Side-chain edits in a minibinder against an IS150 InsJ-like helix-turn-helix protein

A tyrosine on a helical stretch near the target's C-terminus is the landmark of this site, with side chains from the binder's first and second helices gathered around it. The target is the insertion element IS150 protein InsJ-like helix-turn-helix domain-containing protein, possibly a single domain of it, and the binder is a four-helix minibinder of 65 residues. All structures and changes in binding described here are predictions, not measurements.

Target sequence: MNKGRKTTWKERIEIVQFTIANNLDYHKAETVYHVSYQQVYGWVRKYKANGPEALRDRRGHTLKSKPKESLTEEENYKLRIKELEERNQYLEAENGLIKKLKEIERRNRPV

Starting binder sequence: MDERVVRVLRESDPETAEELLRRMFRLARALGIEVRPDRLFRRLRERGGGSPAELAEVFFEEVEQ

Computed backbone of the complex, before any changes:
């Protein structure tokens, strides 16, 4: 459909975030922003791996994916603890979101 | 905005931040809170922002007004 076009770094960030907000509907982003499906897919992939900085126009910049490493038992436990702590922080943030959005919904409800 | 939400969006790896943003938009949709993505992203552009935290900030400004 769309052949793709030149974009700025800020546009690419916006397009990715729009796609996320629409449940990864790459086709919708393609239509709204007049970019190619391949561009949106590629940008979302890069953003998920390395964040918004990965979308800059950097010659020679390599998108880094973190390979699995062989770890000692102690290193594995420390990594697992860090993962659990990060998950706990995420769940607390999610609970805060749920409570806030329910509060907003209640205030906006006609009485 | 909740400091715990801001911490995750600014300090977690990109996949975690993206997951929380997806959850935020899904929760709003499930609760029937009107979200206008085109309007939201126009406001984000006007602020010069592009970070996950800035997007969430603009989102709550839009829905709380």
């Amino acid at each position: 459909m769309n052949k793709g076009r030149k974009t700025t770094w800020k546009e690419r960030i916006e397009i990715v975030q729009f796609t996320i907000a629409n449940n990864l509907d790459y086709h919708k982003a393609e239509t709204v922003y007049h970019v190619s499906y391949q561009q949106v897919y590629g940008w979302v992939r890069k953003y998920k791996a390395n964040g918004p900085e990965a979308l800059r126009d950097r010659r020679g910049h390599t998108l880094k994916s973190k390979p699995k490493e062989s770890l000692t038992e102690e290193e594995n436990y420390k990594l697992r603890i860090k993962e659990l702590e990060e998950r706990n922080q995420y769940l607390e943030a999610e609970n805060g979101l749920i409570k806030k959005l329910k509060e907003i919904e209640r205030r906006n409800r006609p009485v | 905005m909740d400091e715990r939400v801001v911490r995750v969006l600014r300090e977690s790896d990109p996949e975690t931040a993206e997951e929380l943003l997806r959850r935020m938009f899904r929760l709003a949709r499930a609760l029937g809170i009107e979200v206008r993505p085109d309007r939201l992203f126009r406001r984000l552009r006007e602020r010069g922002g592009g970070s996950p935290a800035e997007l969430a900030e603009v989102f709550f400004e839009e829905v709380e007004q």

The starting binder spans two regions of the target. One holds the tyrosine, Y90, along with E94 and the nonpolar L97, I98, L101 and I104. The other includes target E14, Q17, F18, I20 and A21, together with K48 to G51. Each variant is built on and compared with the baseline, meaning the best design so far.

R23H, in binder helix 2, ranks far lower than the starting design. The arginine lies against target E94 and forms a salt bridge with it, whereas the variant has no reliable predicted placement on the target. Histidine is shorter and mostly uncharged at neutral pH, so it probably cannot maintain that pairing.

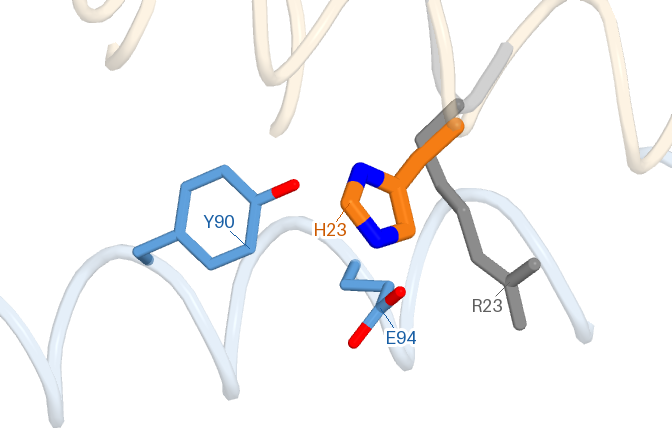
R23H is overlaid on the earlier pose near target Y90 and E94, with the old side chain gray, the new one orange and target residues blue. Dashes in these pictures mark polar contacts in a single prediction; only those that persist from model to model count as bonds in the text.

V8M/P14Q scores far below the baseline. Binder V8 in helix 1 rests on target Y90 and A93, and P14 at the start of helix 2 meets target N50 and G51. Both compact residues become longer and more flexible, which may spoil a close fit, but the modelled complex is too uncertain to show which edit matters.

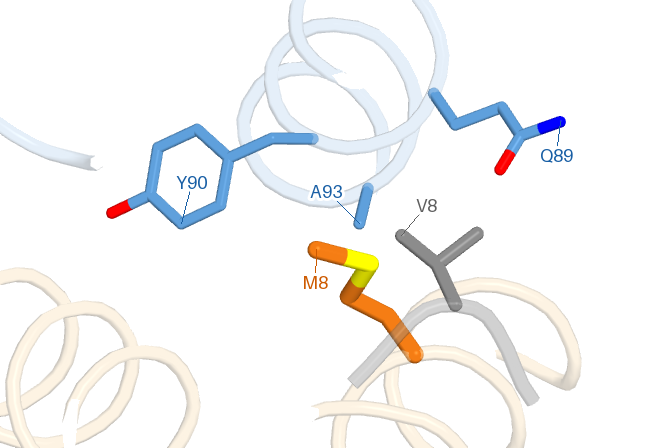
V8M is shown with target Q89, Y90 and A93.

E18V, in helix 2, ranks higher and becomes the baseline. The glutamate touches target I20 and K48 without forming a salt bridge to the lysine. Valine keeps both neighbors and adds target Y47. This patch appears to suit a nonpolar group, which can lie against the isoleucine, the aromatic ring and the hydrocarbon part of the lysine without burying a charge.

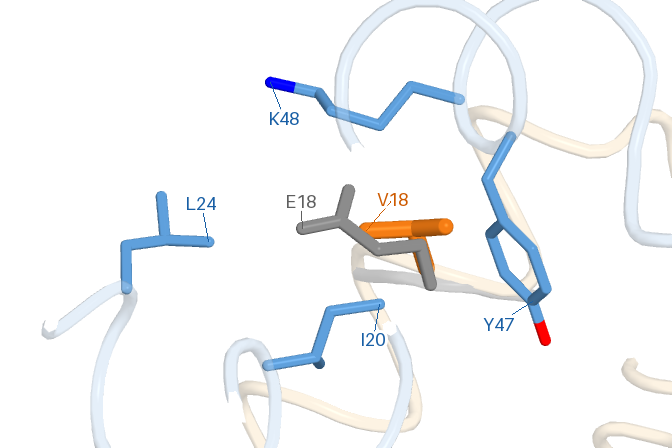
E18V is shown among target I20, L24, Y47 and K48.

R4N/P14W/F59V ranks far below the new baseline. Before the edits, binder R4 in helix 1 touches target A93, P14 sits against target A49, N50 and G51, and F59 in helix 4 meets target L101. Afterward the binder cannot be placed with confidence. Crowding by tryptophan and lost packing from the shortened side chains are both plausible causes.

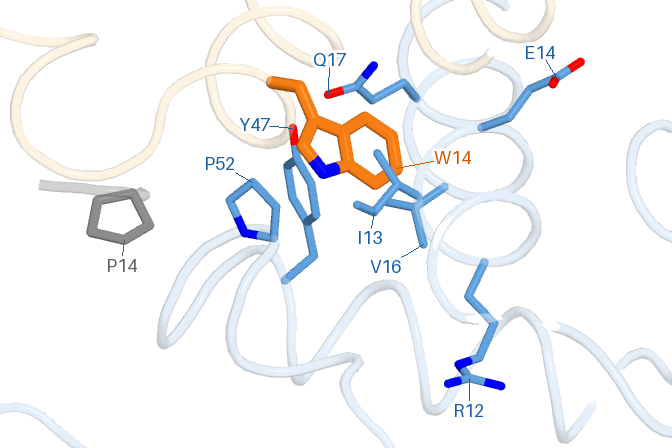
P14W is superimposed on the earlier pose, with target residues including I13, Q17, Y47 and P52.

With R23V/F25M, both in helix 2, the design scores far below the baseline. Valine cannot reproduce the salt bridge from binder R23 to target E94, and methionine replaces the ring that covers target A21. No dependable pose emerges. Given the R23H result, losing the arginine may be explanation enough, and the effect of F25M remains unknown.

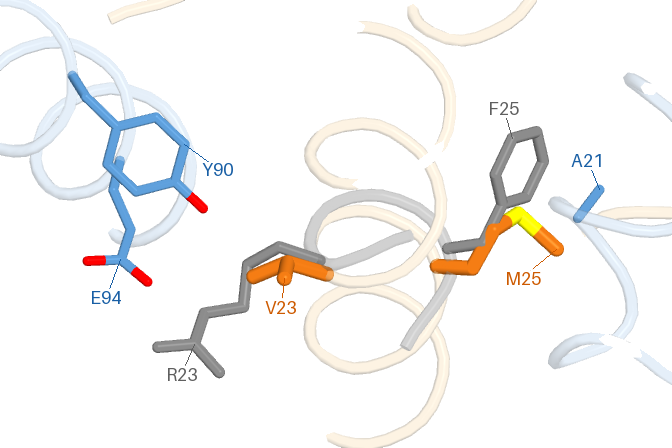
R23V/F25M is overlaid on the earlier pose beside target A21, Y90 and E94.

E19I/L27F, also in helix 2, ranks far lower. Binder E19 lies against target Y90, which isoleucine only grazes. Binder L27 contacts target L97 and I98, while phenylalanine sits farther along, on I98, L101 and K102, and binder V5 picks up L97. Poorer packing at the tyrosine or an awkward fit of the larger ring could account for the drop.

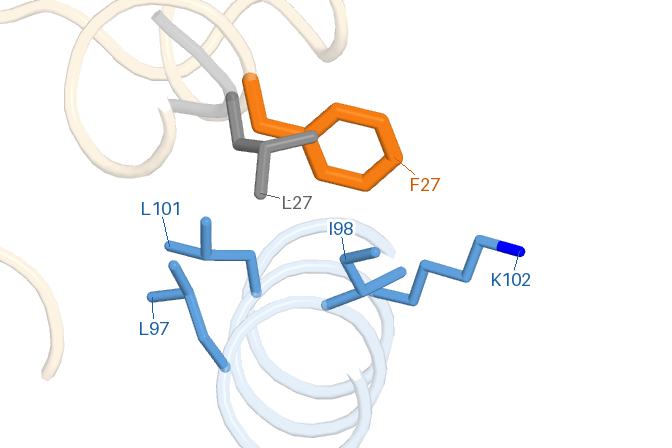
L27F is shown against target L97, I98, L101 and K102.

The helix 3 variant F41R/R45Y scores below the baseline. Binder F41 nestles among target E14, Q17, F18 and A21, and binder R45 forms a salt bridge with E14. Neither replacement keeps a consistent contact. The binder shifts, drawing its P14 away from target A49 to G51 while its V5 and L20 reach target L97. The original pair may therefore help seat the whole binder.

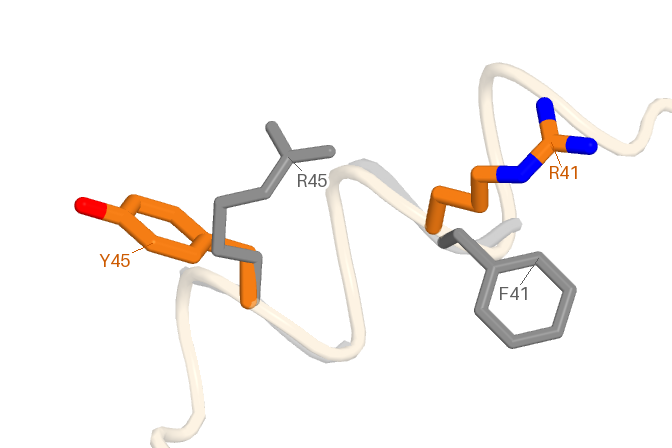
F41R/R45Y is shown with the old binder overlaid on the new pose and no target residue near enough to draw.

V18I/F41Y/L55F ranks far lower than the baseline. Binder I18 retains the valine's partners, target I20, Y47 and K48, and F55 in helix 4 still meets target Q17. The clearest change is at binder position 41, where tyrosine keeps target E14 but loses Q17, F18 and A21. Binder L27 also leaves target L97. The added hydroxyl may fit poorly, although the other enlargements could contribute.

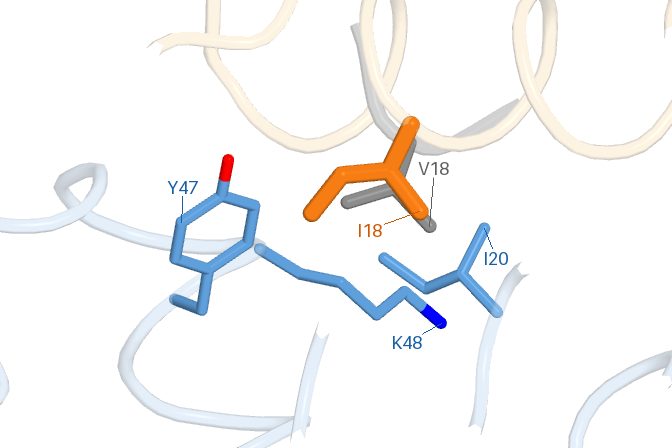
V18I is shown with target I20, Y47 and K48.

R29Y/I33Y/E64H scores far below the baseline. Binder R29 in helix 2 donates a hydrogen bond to the backbone of target A21, and I33 in the following loop rests on target L101, I104 and E105. Binder E64 in helix 4 pairs with target K100 and touches I104. With rings at all these positions the predicted arrangement is unreliable, so lost polar bonds cannot be distinguished from crowding.

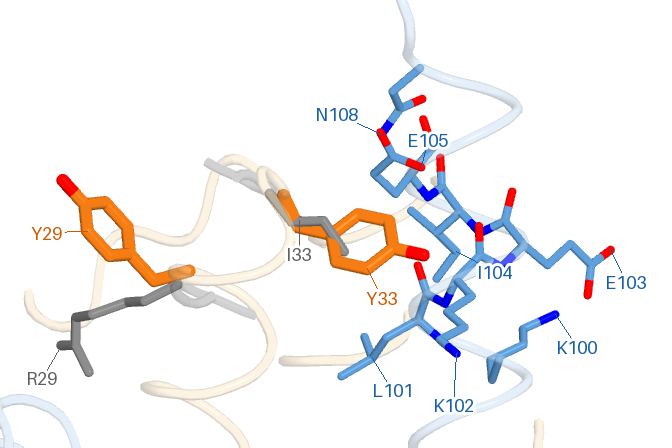
I33Y and R29Y are laid over the earlier pose, with target K100 through E105 and N108.

For P14L/L20V/L31W, spread along helix 2, the ranking is far lower. Binder L14 keeps target N50 and G51 but trades A49 for K48, V20 adds target A93 to Y90, and W31 keeps target L101 and K102 but trades E105 for I98. Binder L44 gains target Q17. In helix 1, binder R4 and V5 lose target A93, V8 loses target Y90, and V5 moves to target G96 and L97. This disturbance of helix 1 may be the cost, but it cannot be traced to one edit.

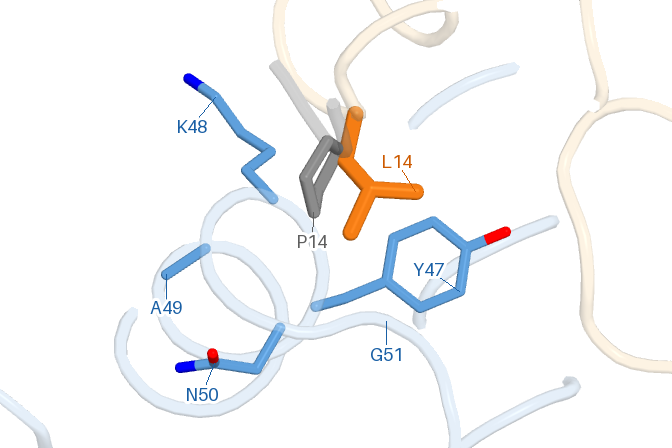
P14L is shown beside target Y47 through G51.

R29V alone ranks far below the baseline. The binder arginine's hydrogen bond to the backbone of target A21 disappears, and valine finds no lasting partner. A new contact between binder V5 and target L97 does not compensate. The position seems to call for a long side chain that can donate a hydrogen bond, and the tyrosine tried earlier may lack the flexibility to do so.

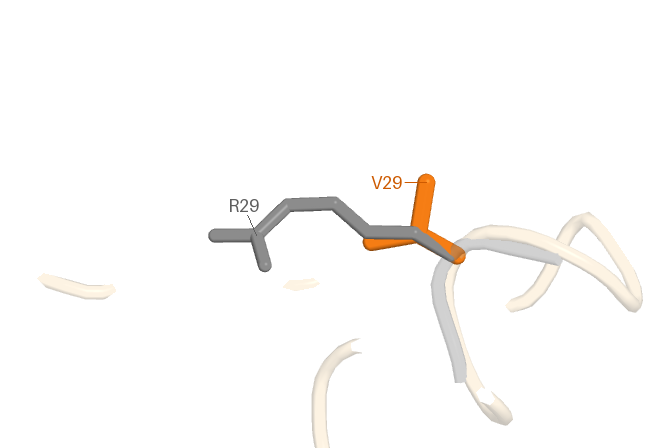
R29V is shown with the old binder superimposed on the new pose and no target residue within drawing range.

S12A/R22A/D38E scores above the baseline, and all three edits are carried forward. Binder position 12, in a loop, has no regular target contact before or after. In helix 2, R22 touches target I20 and L24 and hydrogen-bonds to N23, while alanine only brushes I20. In helix 3, the longer E38 reaches target F18, which aspartate does not. That added packing may help, though no edit is isolated. The contacts of binder R22 appear dispensable in this combination.

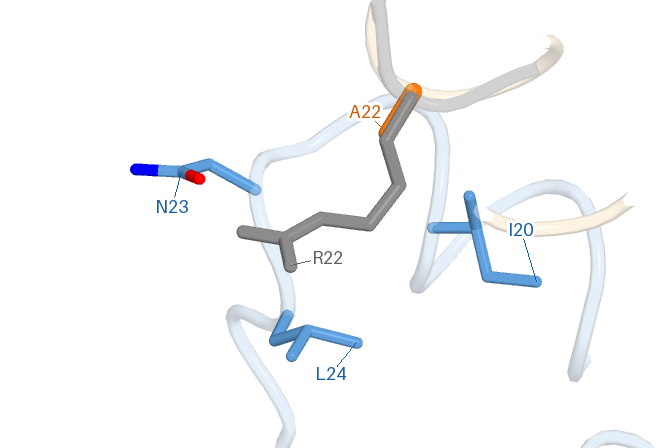
R22A is shown with target I20, N23 and L24.

R23I ranks far lower than this updated baseline. The binder loses the arginine that pairs with target E94, and its position on the target becomes uncertain. Isoleucine offers nonpolar bulk but, like histidine and valine, lacks arginine's reach and stable positive charge, which suggests that these properties matter here.

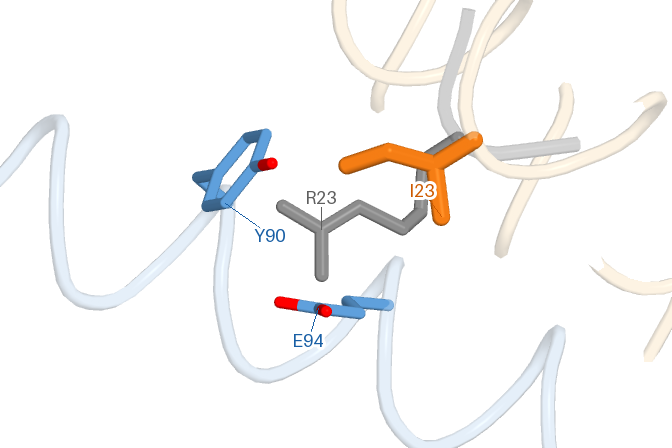
R23I is shown near target Y90 and E94.

R23E/R26K/E64S scores far below the baseline. The original binder residues make a salt bridge to target E94, a hydrogen bond to target N23 and a salt bridge to target K100, respectively. The variant yields no trustworthy pose. A glutamate facing target E94 is expected to repel it, and the other edits may add to the loss.

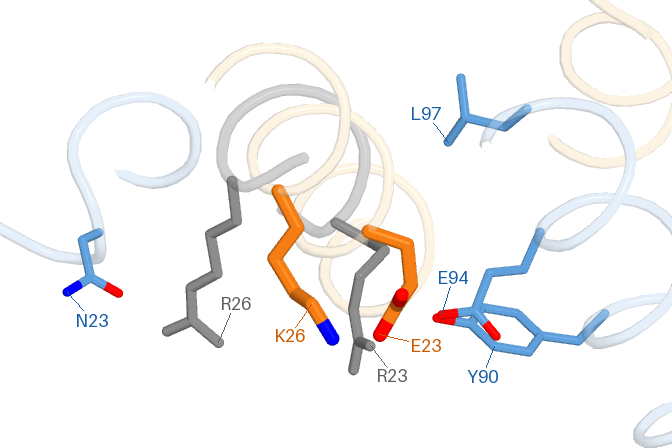
R23E and R26K are overlaid on the earlier pose with target N23, Y90, E94 and L97.

The single edit R45E, in helix 3, ranks far lower. The binder's salt bridge to target E14 gives way to a glancing contact with target K10. Elsewhere, binder V5, V8 and L20 gain target L97, A93 and E94, respectively, while binder P14 loses G51 and L27 loses L97. Binder D13 also moves away from the like charge of target E86. Charge reversal beside target E14 probably outweighs these gains, consistent with the earlier decline when tyrosine removes the same bridge.

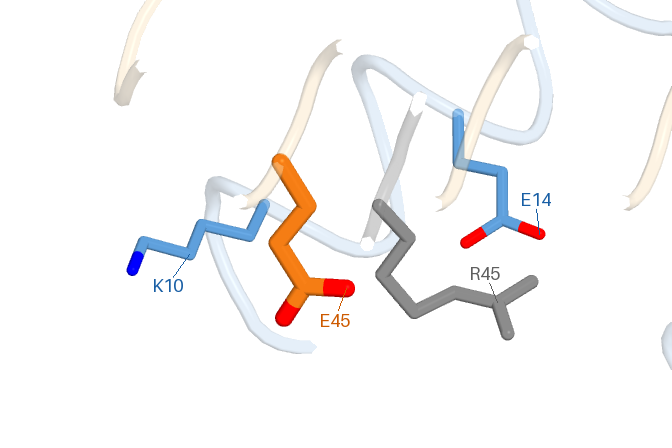
R45E is shown with target K10 and E14.

V18Y/E38F/F41R scores far below the baseline. Binder Y18 keeps target I20 and K48 but loses Y47, and F38 touches target V32 as well as F18. Binder R41 forms a salt bridge with target E14 and a hydrogen bond with target Y33, giving up Q17, F18 and A21. Binder V5, V8 and L20 gain contacts near target Y90, while L27 leaves target L97. The new polar bonds may be a poor exchange for the packing of binder F41 and V18.

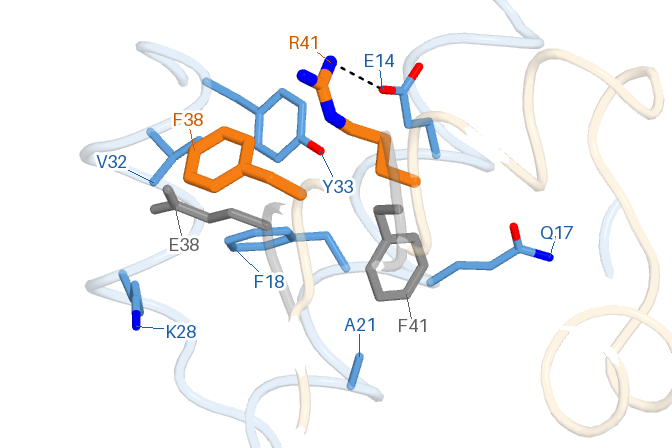
F41R and E38F are shown with target residues including E14, Q17, F18, V32 and Y33.

L40V/V63A ranks higher and is adopted as the baseline. Binder position 40 in helix 3 makes no persistent target contact with either side chain. In helix 4, V63 rests on target I104, whereas alanine only skims L101, I104 and N108. Binder L21, P37 and F60 gain target Q17, A21 and K100, respectively. In exchange, binder E15 loses a backbone hydrogen bond with target K48, and binder G50 and L55 lose their contacts with target Q17. Smaller side chains may let the helices settle differently, but these mixed changes do not clearly explain the gain.

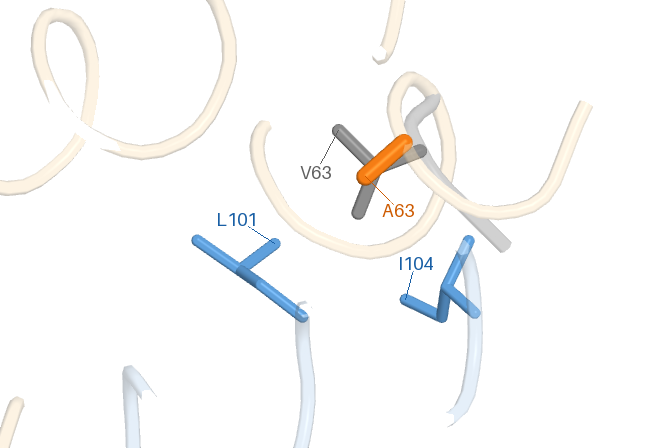
V63A is shown beside target L101 and I104.

V5I/F25V ranks far below that baseline. Binder V5 in helix 1 lies on target A93, and F25 in helix 2 lies on target A21. Alanines allow a close approach, so adding bulk at one and removing a ring at the other could upset the fit. The variant's pose is too doubtful to confirm either effect.

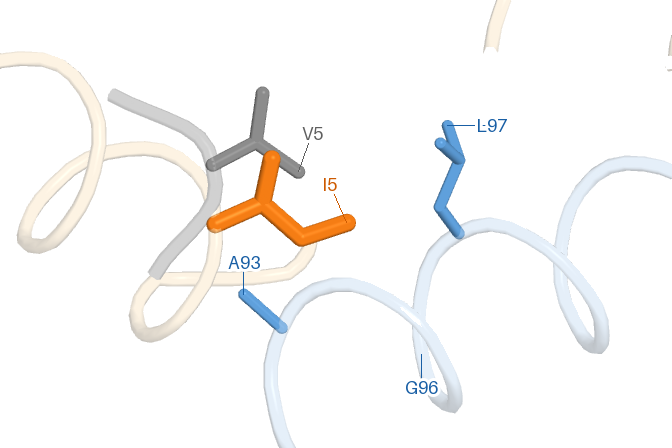
V5I is shown with target A93, G96 and L97.

The best design overall is the L40V/V63A variant, which carries S12A/E18V/R22A/D38E/L40V/V63A relative to the start. It ranks far higher than the starting design, and its interface is predicted with confidence.

Final binder sequence: MDERVVRVLREADPETAVELLARMFRLARALGIEVRPERVFRRLRERGGGSPAELAEVFFEEAEQ

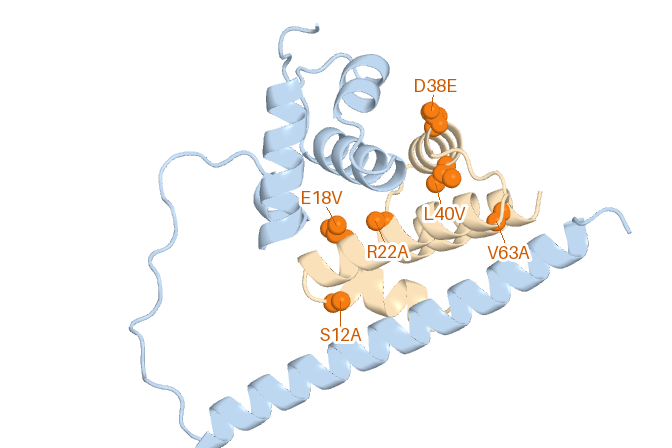
The final complex is shown with the target pale blue, the binder pale orange and side chains that differ from the start as orange spheres.

The predictions favor a binder that keeps R23 against target E94, R45 against target E14, and R29 within hydrogen-bonding reach of the target A21 backbone. They also favor a compact nonpolar residue, valine, over glutamate at binder position 18, facing target I20, Y47 and K48. Each of these preferences is supported by a single-edit variant.

Combined edits give less direct support for phenylalanine at binder position 41, against target Q17, F18 and A21, and for retaining binder F25, P14 and the E64 bridge to target K100. The favored design surrounds target Y90 with binder V8, T16, E19 and L20, and covers the nonpolar strip from target L97 to I104 with binder M24, L27, L31, I33, F59 and F60. It accommodates alanine at binder positions 22 and 63 and glutamate at 38. The predictions disfavor removing or reversing the charges at binder positions 23, 29 and 45. At least in the combinations tried, they also disfavor polar groups at position 41 and large aromatic replacements at positions 14, 18, 27, 31 and 33.